# Side-chain swaps in a minibinder against a polyketide cyclase

An aspartate lay among the largely hydrophobic strand residues of the site on this target, a polyketide cyclase from Actinomycetes. The starting design, a helical minibinder of 93 residues, reached it with its terminal arginine. All structures and effects described here were computed, and none was measured in an assay.

Target sequence: MWEYEYSAETSVSPEALWNSWSNPELWIEWNDGIEKFELDGPFAVGTSFRMTVPGGDTVELRFVEIETGSLWVDVMTGDGFDVRTEHRLTALEDGRTRVTYRTEITGTAADSIGPEIGPEITADFPDVVNNLIAHAGR

Starting binder: MSLEEEARAAFRRYGPVALFLMFAAIRQAMRRARGPEDLREQIERMVDRHAKNLSDREAVEAVREFLLDNLSPEGLEEILPAARRILRAFRGR

Predicted starting complex, target first:
Amino acid sequence: MWEYEYSAETSVSPEALWNSWSNPELWIEWNDGIEKFELDGPFAVGTSFRMTVPGGDTVELRFVEIETGSLWVDVMTGDGFDVRTEHRLTALEDGRTRVTYRTEITGTAADSIGPEIGPEITADFPDVVNNLIAHAGR
Amino acid sequence: MSLEEEARAAFRRYGPVALFLMFAAIRQAMRRARGPEDLREQIERMVDRHAKNLSDREAVEAVREFLLDNLSPEGLEEILPAARRILRAFRGR
Repeated sequence: MWEYEYSAETSVSPEALWNSWSNPELWIEWNDGIEKFELDGPFAVGTSFRMTVPGGDTVELRFVEIETGSLWVDVMTGDGFDVRTEHRLTALEDGRTRVTYRTEITGTAADSIGPEIGPEITADFPDVVNNLIAHAGR
Repeated sequence: MSLEEEARAAFRRYGPVALFLMFAAIRQAMRRARGPEDLREQIERMVDRHAKNLSDREAVEAVREFLLDNLSPEGLEEILPAARRILRAFRGR
């Protein structure tokens, strides 16, 4: 298994952060890595979505876990590997919220391919989290 | 057709397995090769190392052929950045 997580803490409310996440049609407004977004149903477990990035390439993912207000998880499934990304809100004792992005690459090929791919696909986590916080705080 | 367009075509036809395999194999082979003349051997070894845990044999063979057909410093230096640009599609949301 290959894994990586990034966290940042903010005074932006968990409700505002959740609203930015749970309205995927808005993601292109704050996520610079997305040119086009296509959702095959509601923001709910089992729904597939496709993202088109600069350059015209498209990936398909599926929502596999959603805990309203606190967590959503997507997966891209491949031969010998799955790329699973968790997006979590944690309330802190001082009234702030911790935003955590965590990616896990699992499967029979994860130990051989994961170390090469994982850093490339998680490199933008600080920027994406900062942009989410800025969007939610508006 | 450019090598970037060929790499994108492999991704469209075979999906992420082709992309991930070609990227991983090139990076590891370039780190391990003791010079240009060793590069073929290292490419073959790294493809085999990663492919042993993959079941899509058509994708594996397509990647092997693509890398070996372009086994020059110029070819690999063009393929690797192209694959990296496609990998950005898997970045966070």

That aspartate was target D74, and the arginine was binder R93. Elsewhere, the binder's second and fifth helices lay against target M76, F81, I113, I117 and I121, with acidic target residues D57, D79, E116 and E120 nearby. Each design was compared with the baseline, the best binder up to that point.

## Design 1: L54Y and S55A

In a binder loop, L54 packed against target D79 and S55 hydrogen-bonded to it. Once L54Y and S55A were made, the predicted interaction was severely undermined. Y54 additionally reached target F81 and A109, but A55 kept only the backbone hydrogen bond. Losing a hydroxyl suited to the carboxylate may have outweighed the added packing.

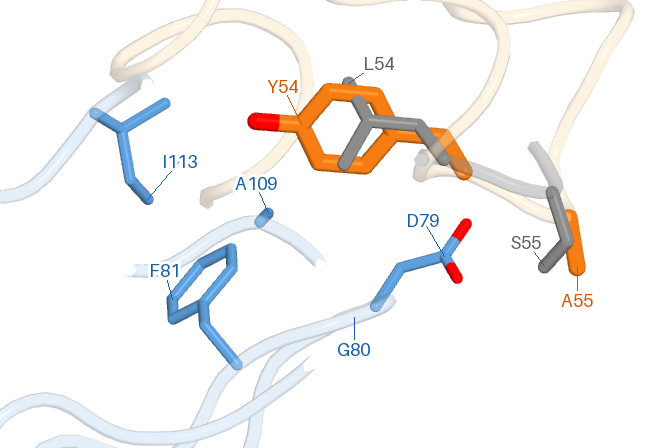
L54Y and S55A near target D79, F81 and A109, with old side chains gray, new ones orange and target residues blue. Only one of the repeated predictions is pictured each time, with dashes for its possible hydrogen bonds; the text goes by what most predictions agree on, which may be fewer bonds.

## Design 2: I86N and R93W

Binder I86 rested on target D57, while R93 formed a salt bridge with target D74 and a hydrogen bond with T85. This variant was predicted to bind worse. N86 hydrogen-bonded to the backbone of D57, and W93 found new target partners, including I34 and F49, but lost D74 and T85. Aromatic bulk was probably a poor substitute for charge there.

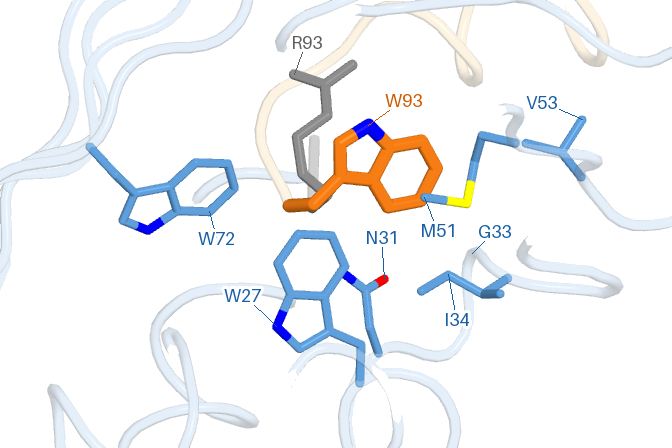
R93W with target W27, I34, M51 and W72.

## Design 3: F23I and L54V

Binder F23 spanned target E116, I117 and E120, and L54 touched target D79. The predicted effect of these swaps was reduced engagement. V54 still met D79, but I23 reached only I117, suggesting that a branched side chain covered this helix less well than a flat ring.

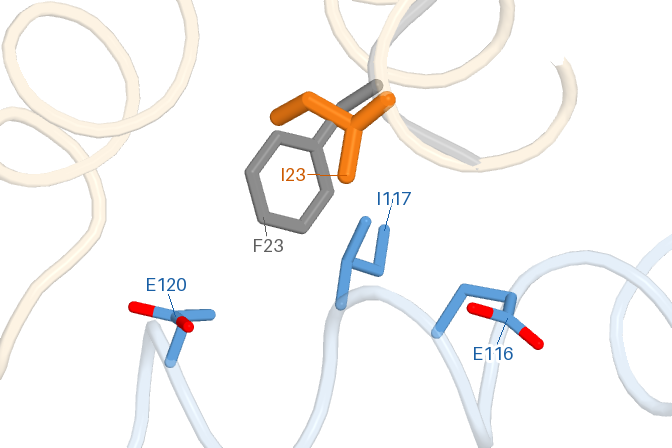
F23I with target E116, I117 and E120.

## Design 4: R49E and L54I

Binder R49, in the third helix, had no persistent target contact, whereas L54 packed against target D79. The binder bearing R49E and L54I was predicted to engage more tightly and became the baseline. E49 also made no steady contact, and I54 only grazed target D79 and I113, although binder R91 gained a salt bridge with target E120. Less positive charge near an acidic surface would hardly be an obvious advantage, and the local contacts did not explain the gain.

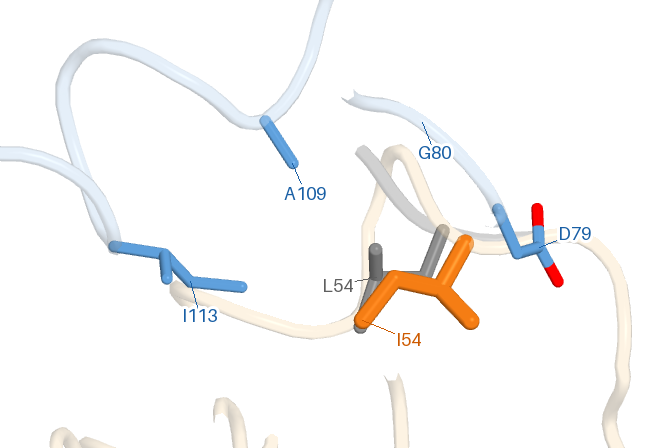
L54I with target D79, A109 and I113.

## Design 5: A24K and F90I

Binder A24 sat against target I113 and E116, and F90 against target V59, M76 and I121. With both swaps made, the modelled interaction was greatly weakened. The binder could no longer be placed reliably. Lysine may have crowded a tight position, or isoleucine may have underfilled the ring's hydrophobic niche.

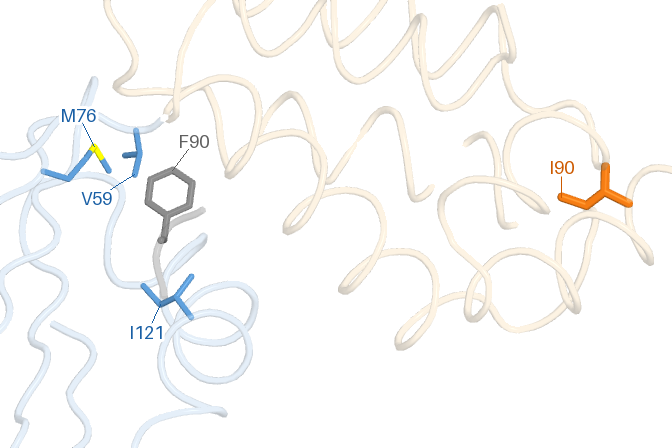
F90I with target V59, M76 and I121, the variant superimposed on the earlier pose.

## Design 6: V17A and H50F

Binder V17 touched target D79 and F81, while H50 packed on target S112 and I113 and hydrogen-bonded to the S112 backbone. This variant was expected to bind about as well as the baseline, which was retained. A17 kept both partners, and F50 exchanged the hydrogen bond for packing on target E116, while binder R31 lost its salt bridge there. Either the swaps were mild or their effects cancelled.

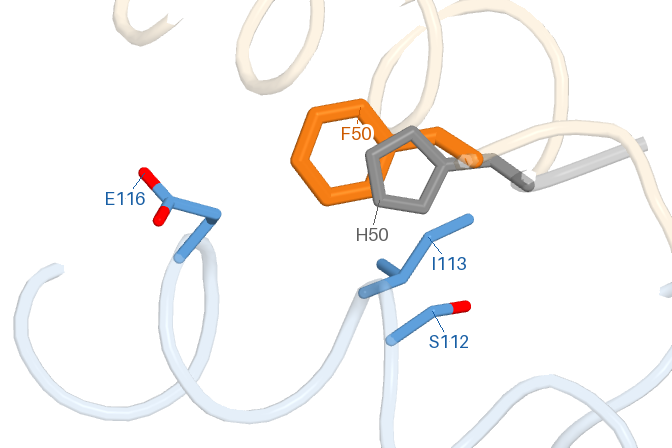
H50F with target S112, I113 and E116.

## Design 7: F11S and A89M

Binder F11 covered target D57 and T58, and A89 touched target V53 and V59. Predicted engagement fell with these swaps. M89 extended to D57 and T58, but S11 had no lasting contact, so the methionine perhaps failed to make up for the missing ring.

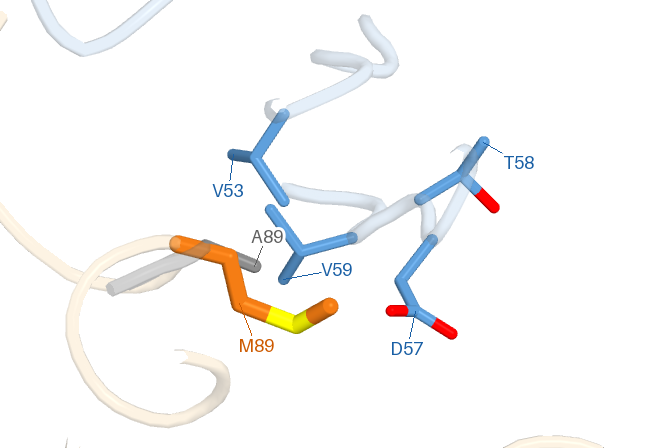
A89M with target V53, D57, T58 and V59.

## Design 8: R27L and N53K

Binder R27 formed a salt bridge with target E116, while N53 packed on target T108 and A109 and hydrogen-bonded to T108. The binder bearing these swaps was predicted to engage far less tightly. L27 scarcely reached E116, and K53 lost the side-chain hydrogen bond to the T108 backbone. Either polar loss could have been responsible.

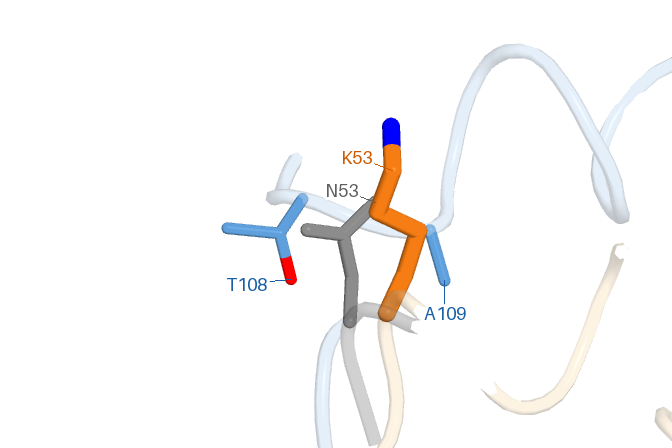
N53K with target T108 and A109.

## Design 9: I86T and R91K

Binder I86 lay on target D57, while R91 bonded to both the carboxylate and backbone of target E120 and packed on I121 and D124. Once the swaps were made, the predicted interaction deteriorated sharply. T86 gained a hydrogen bond to D57, but K91 lost both links to E120. Positive charge alone apparently did not replace arginine's reach and multiple donors.

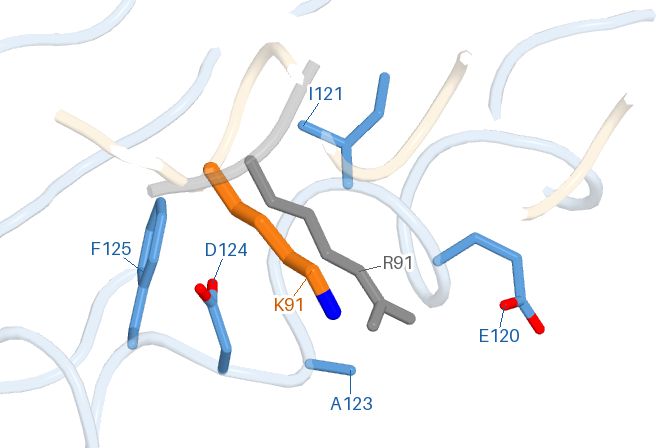
R91K with target E120, I121 and D124.

## Design 10: F20L and R91M

Binder F20 packed among target M76, F81, I113 and I117, and R91 held target E120. This variant was predicted to bind much worse, and no dependable pose emerged. Leucine offered less hydrophobic surface and methionine could not form a salt bridge, so either might have loosened the complex.

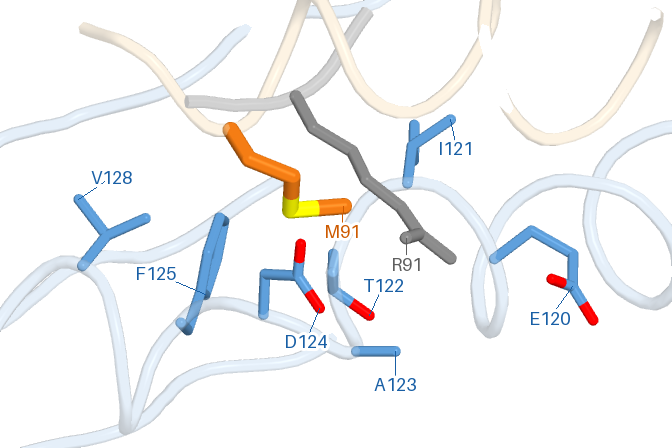
R91M with target E120, I121 and D124.

## Design 11: I86K and F90Y

Binder I86 contacted target D57, and F90 contacted target V59, M76 and I121. The computed effect was a large reduction in engagement. K86 packed on D57 without forming a salt bridge, and Y90 lost M76. The added hydroxyl may have suited these nonpolar surroundings poorly.

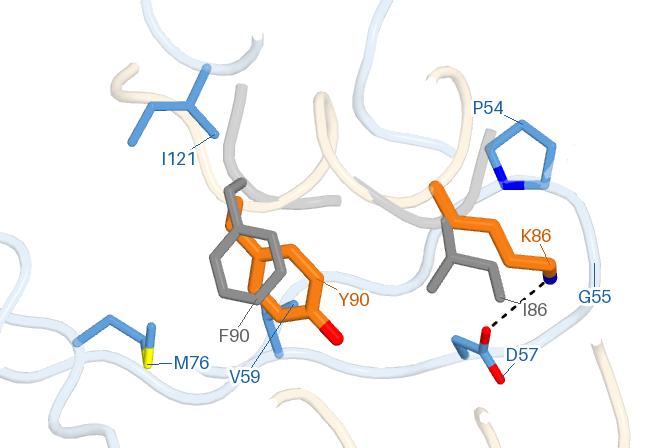
F90Y and I86K with target D57, V59, M76 and I121.

## Design 12: F20Q and R93L

Binder F20 occupied the hydrophobic patch around target M76 and F81, while R93 paired with target D74 and packed on M51 and L61. The binder bearing these swaps was expected to engage far less tightly, and its placement was uncertain. Both plausibly mismatched their surroundings, putting an amide among nonpolar groups and removing an aspartate's charged partner.

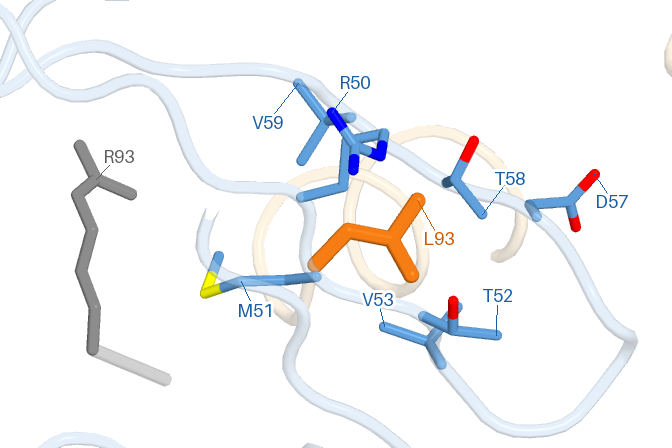
R93L with target M51, V53 and V59, the variant superimposed on the earlier pose.

## Design 13: I86M and G92S

Binder I86 packed on target D57, and the backbone of G92 hydrogen-bonded to target N31 and D124. Once I86M and G92S were made, the predicted interaction was strengthened, and this design became the baseline. M86 stayed on D57, which binder A89 now also touched, while S92 kept the backbone bonds and added packing on target Y101. A small side chain may have filled spare room, though neither swap was tested alone.

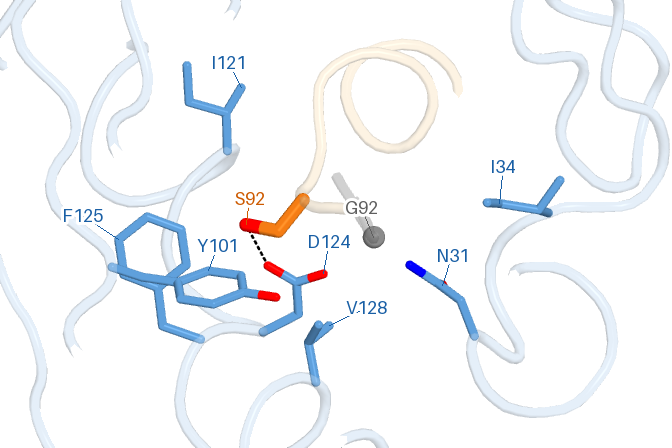
G92S with target N31, Y101 and D124.

## Design 14: R8L and M86Q

Binder R8 formed a salt bridge with target D57, on which M86 also packed. This variant was predicted to bind much worse. L8 merely brushed target G55, while Q86 hydrogen-bonded to the D57 backbone and binder R12 took over the salt bridge. These substitutes seemingly did not compensate, and binder P16 and V17 also lost contact with target F81.

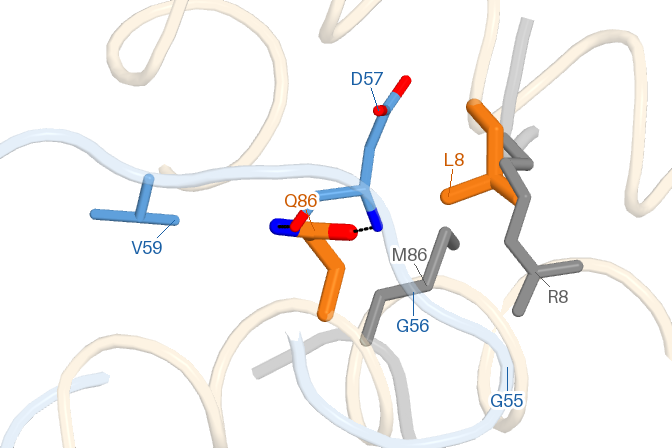
M86Q and R8L with target G55, G56 and D57.

## Design 15: R27L and M86Y

Binder R27 paired with target E116, and M86 lay against target D57. Modelled engagement dropped steeply with these swaps. L27 again hardly met E116, and Y86 only skimmed target V53 and D57. This second large loss involving R27L suggested that the salt bridge mattered, although another swap accompanied it each time.

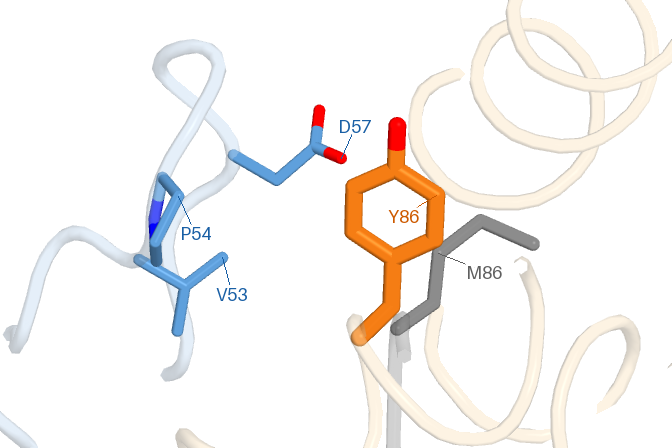
M86Y with target V53, P54 and D57.

## Design 16: M86L and R88M

Binder M86 packed on target D57, whereas R88 only grazed target V53. The binder bearing these swaps was predicted to engage less tightly. Neither new residue held a steady contact, and binder A89 also left D57. Leucine's shape may have fitted less well than flexible methionine.

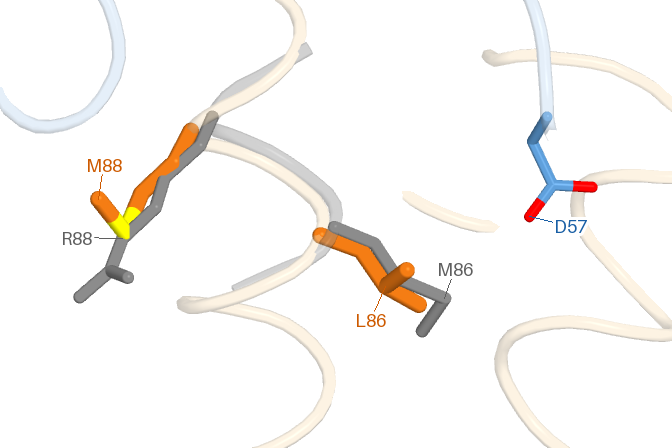
M86L and R88M with target D57.

## Design 17: F23D and S92Y

Binder F23 lay across target E116, I117 and E120, while S92 touched target Y101 and bonded to N31 and D124 through its backbone. With both swaps made, the predicted interaction was severely undermined, leaving no trustworthy pose. The aspartate may have been repelled by the glutamates, or the tyrosine may have been too bulky.

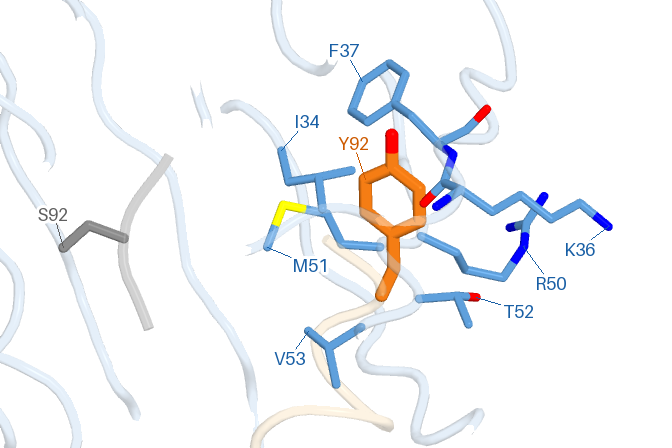
S92Y with target I34, F37 and M51, the variant superimposed on the earlier pose.

## The final design

Design 13 was best overall, carrying R49E, L54I, I86M and G92S. Its interface was modelled with confidence, and its predicted binding far exceeded that of the starting design.

Final binder: MSLEEEARAAFRRYGPVALFLMFAAIRQAMRRARGPEDLREQIERMVDEHAKNISDREAVEAVREFLLDNLSPEGLEEILPAARRMLRAFRSR

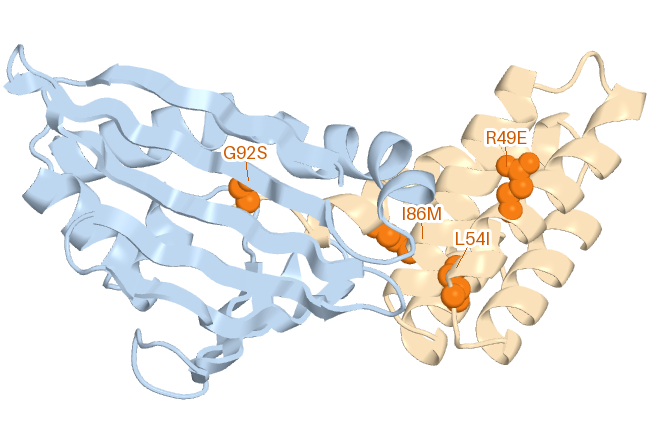
The final complex, with the target pale blue, the binder pale orange and side chains differing from the start as orange spheres.

## What the target favored

Because swaps came in pairs, preferences at single positions remained inferences. The predictions favored phenylalanine at binder positions 20, 23 and 90, covering the hydrophobic surface formed by target V59, M76, F81, I117 and I121. Around it, they favored binder arginines facing target carboxylates: R8 at D57, R27 at E116, R91 at E120 and R93 at D74. Binder S55 and N53 supplied hydrogen bonds to target D79 and T108.

The best predicted combination also had methionine at binder position 86, serine at 92, glutamate at 49 and isoleucine at 54, while positions 17 and 50 tolerated a joint change. The predictions argued against shrinking the phenylalanines or making them polar, replacing those arginines, and introducing large side chains at binder positions 24 or 92. New contacts elsewhere generally did not repay the loss of a well-matched ring or salt bridge.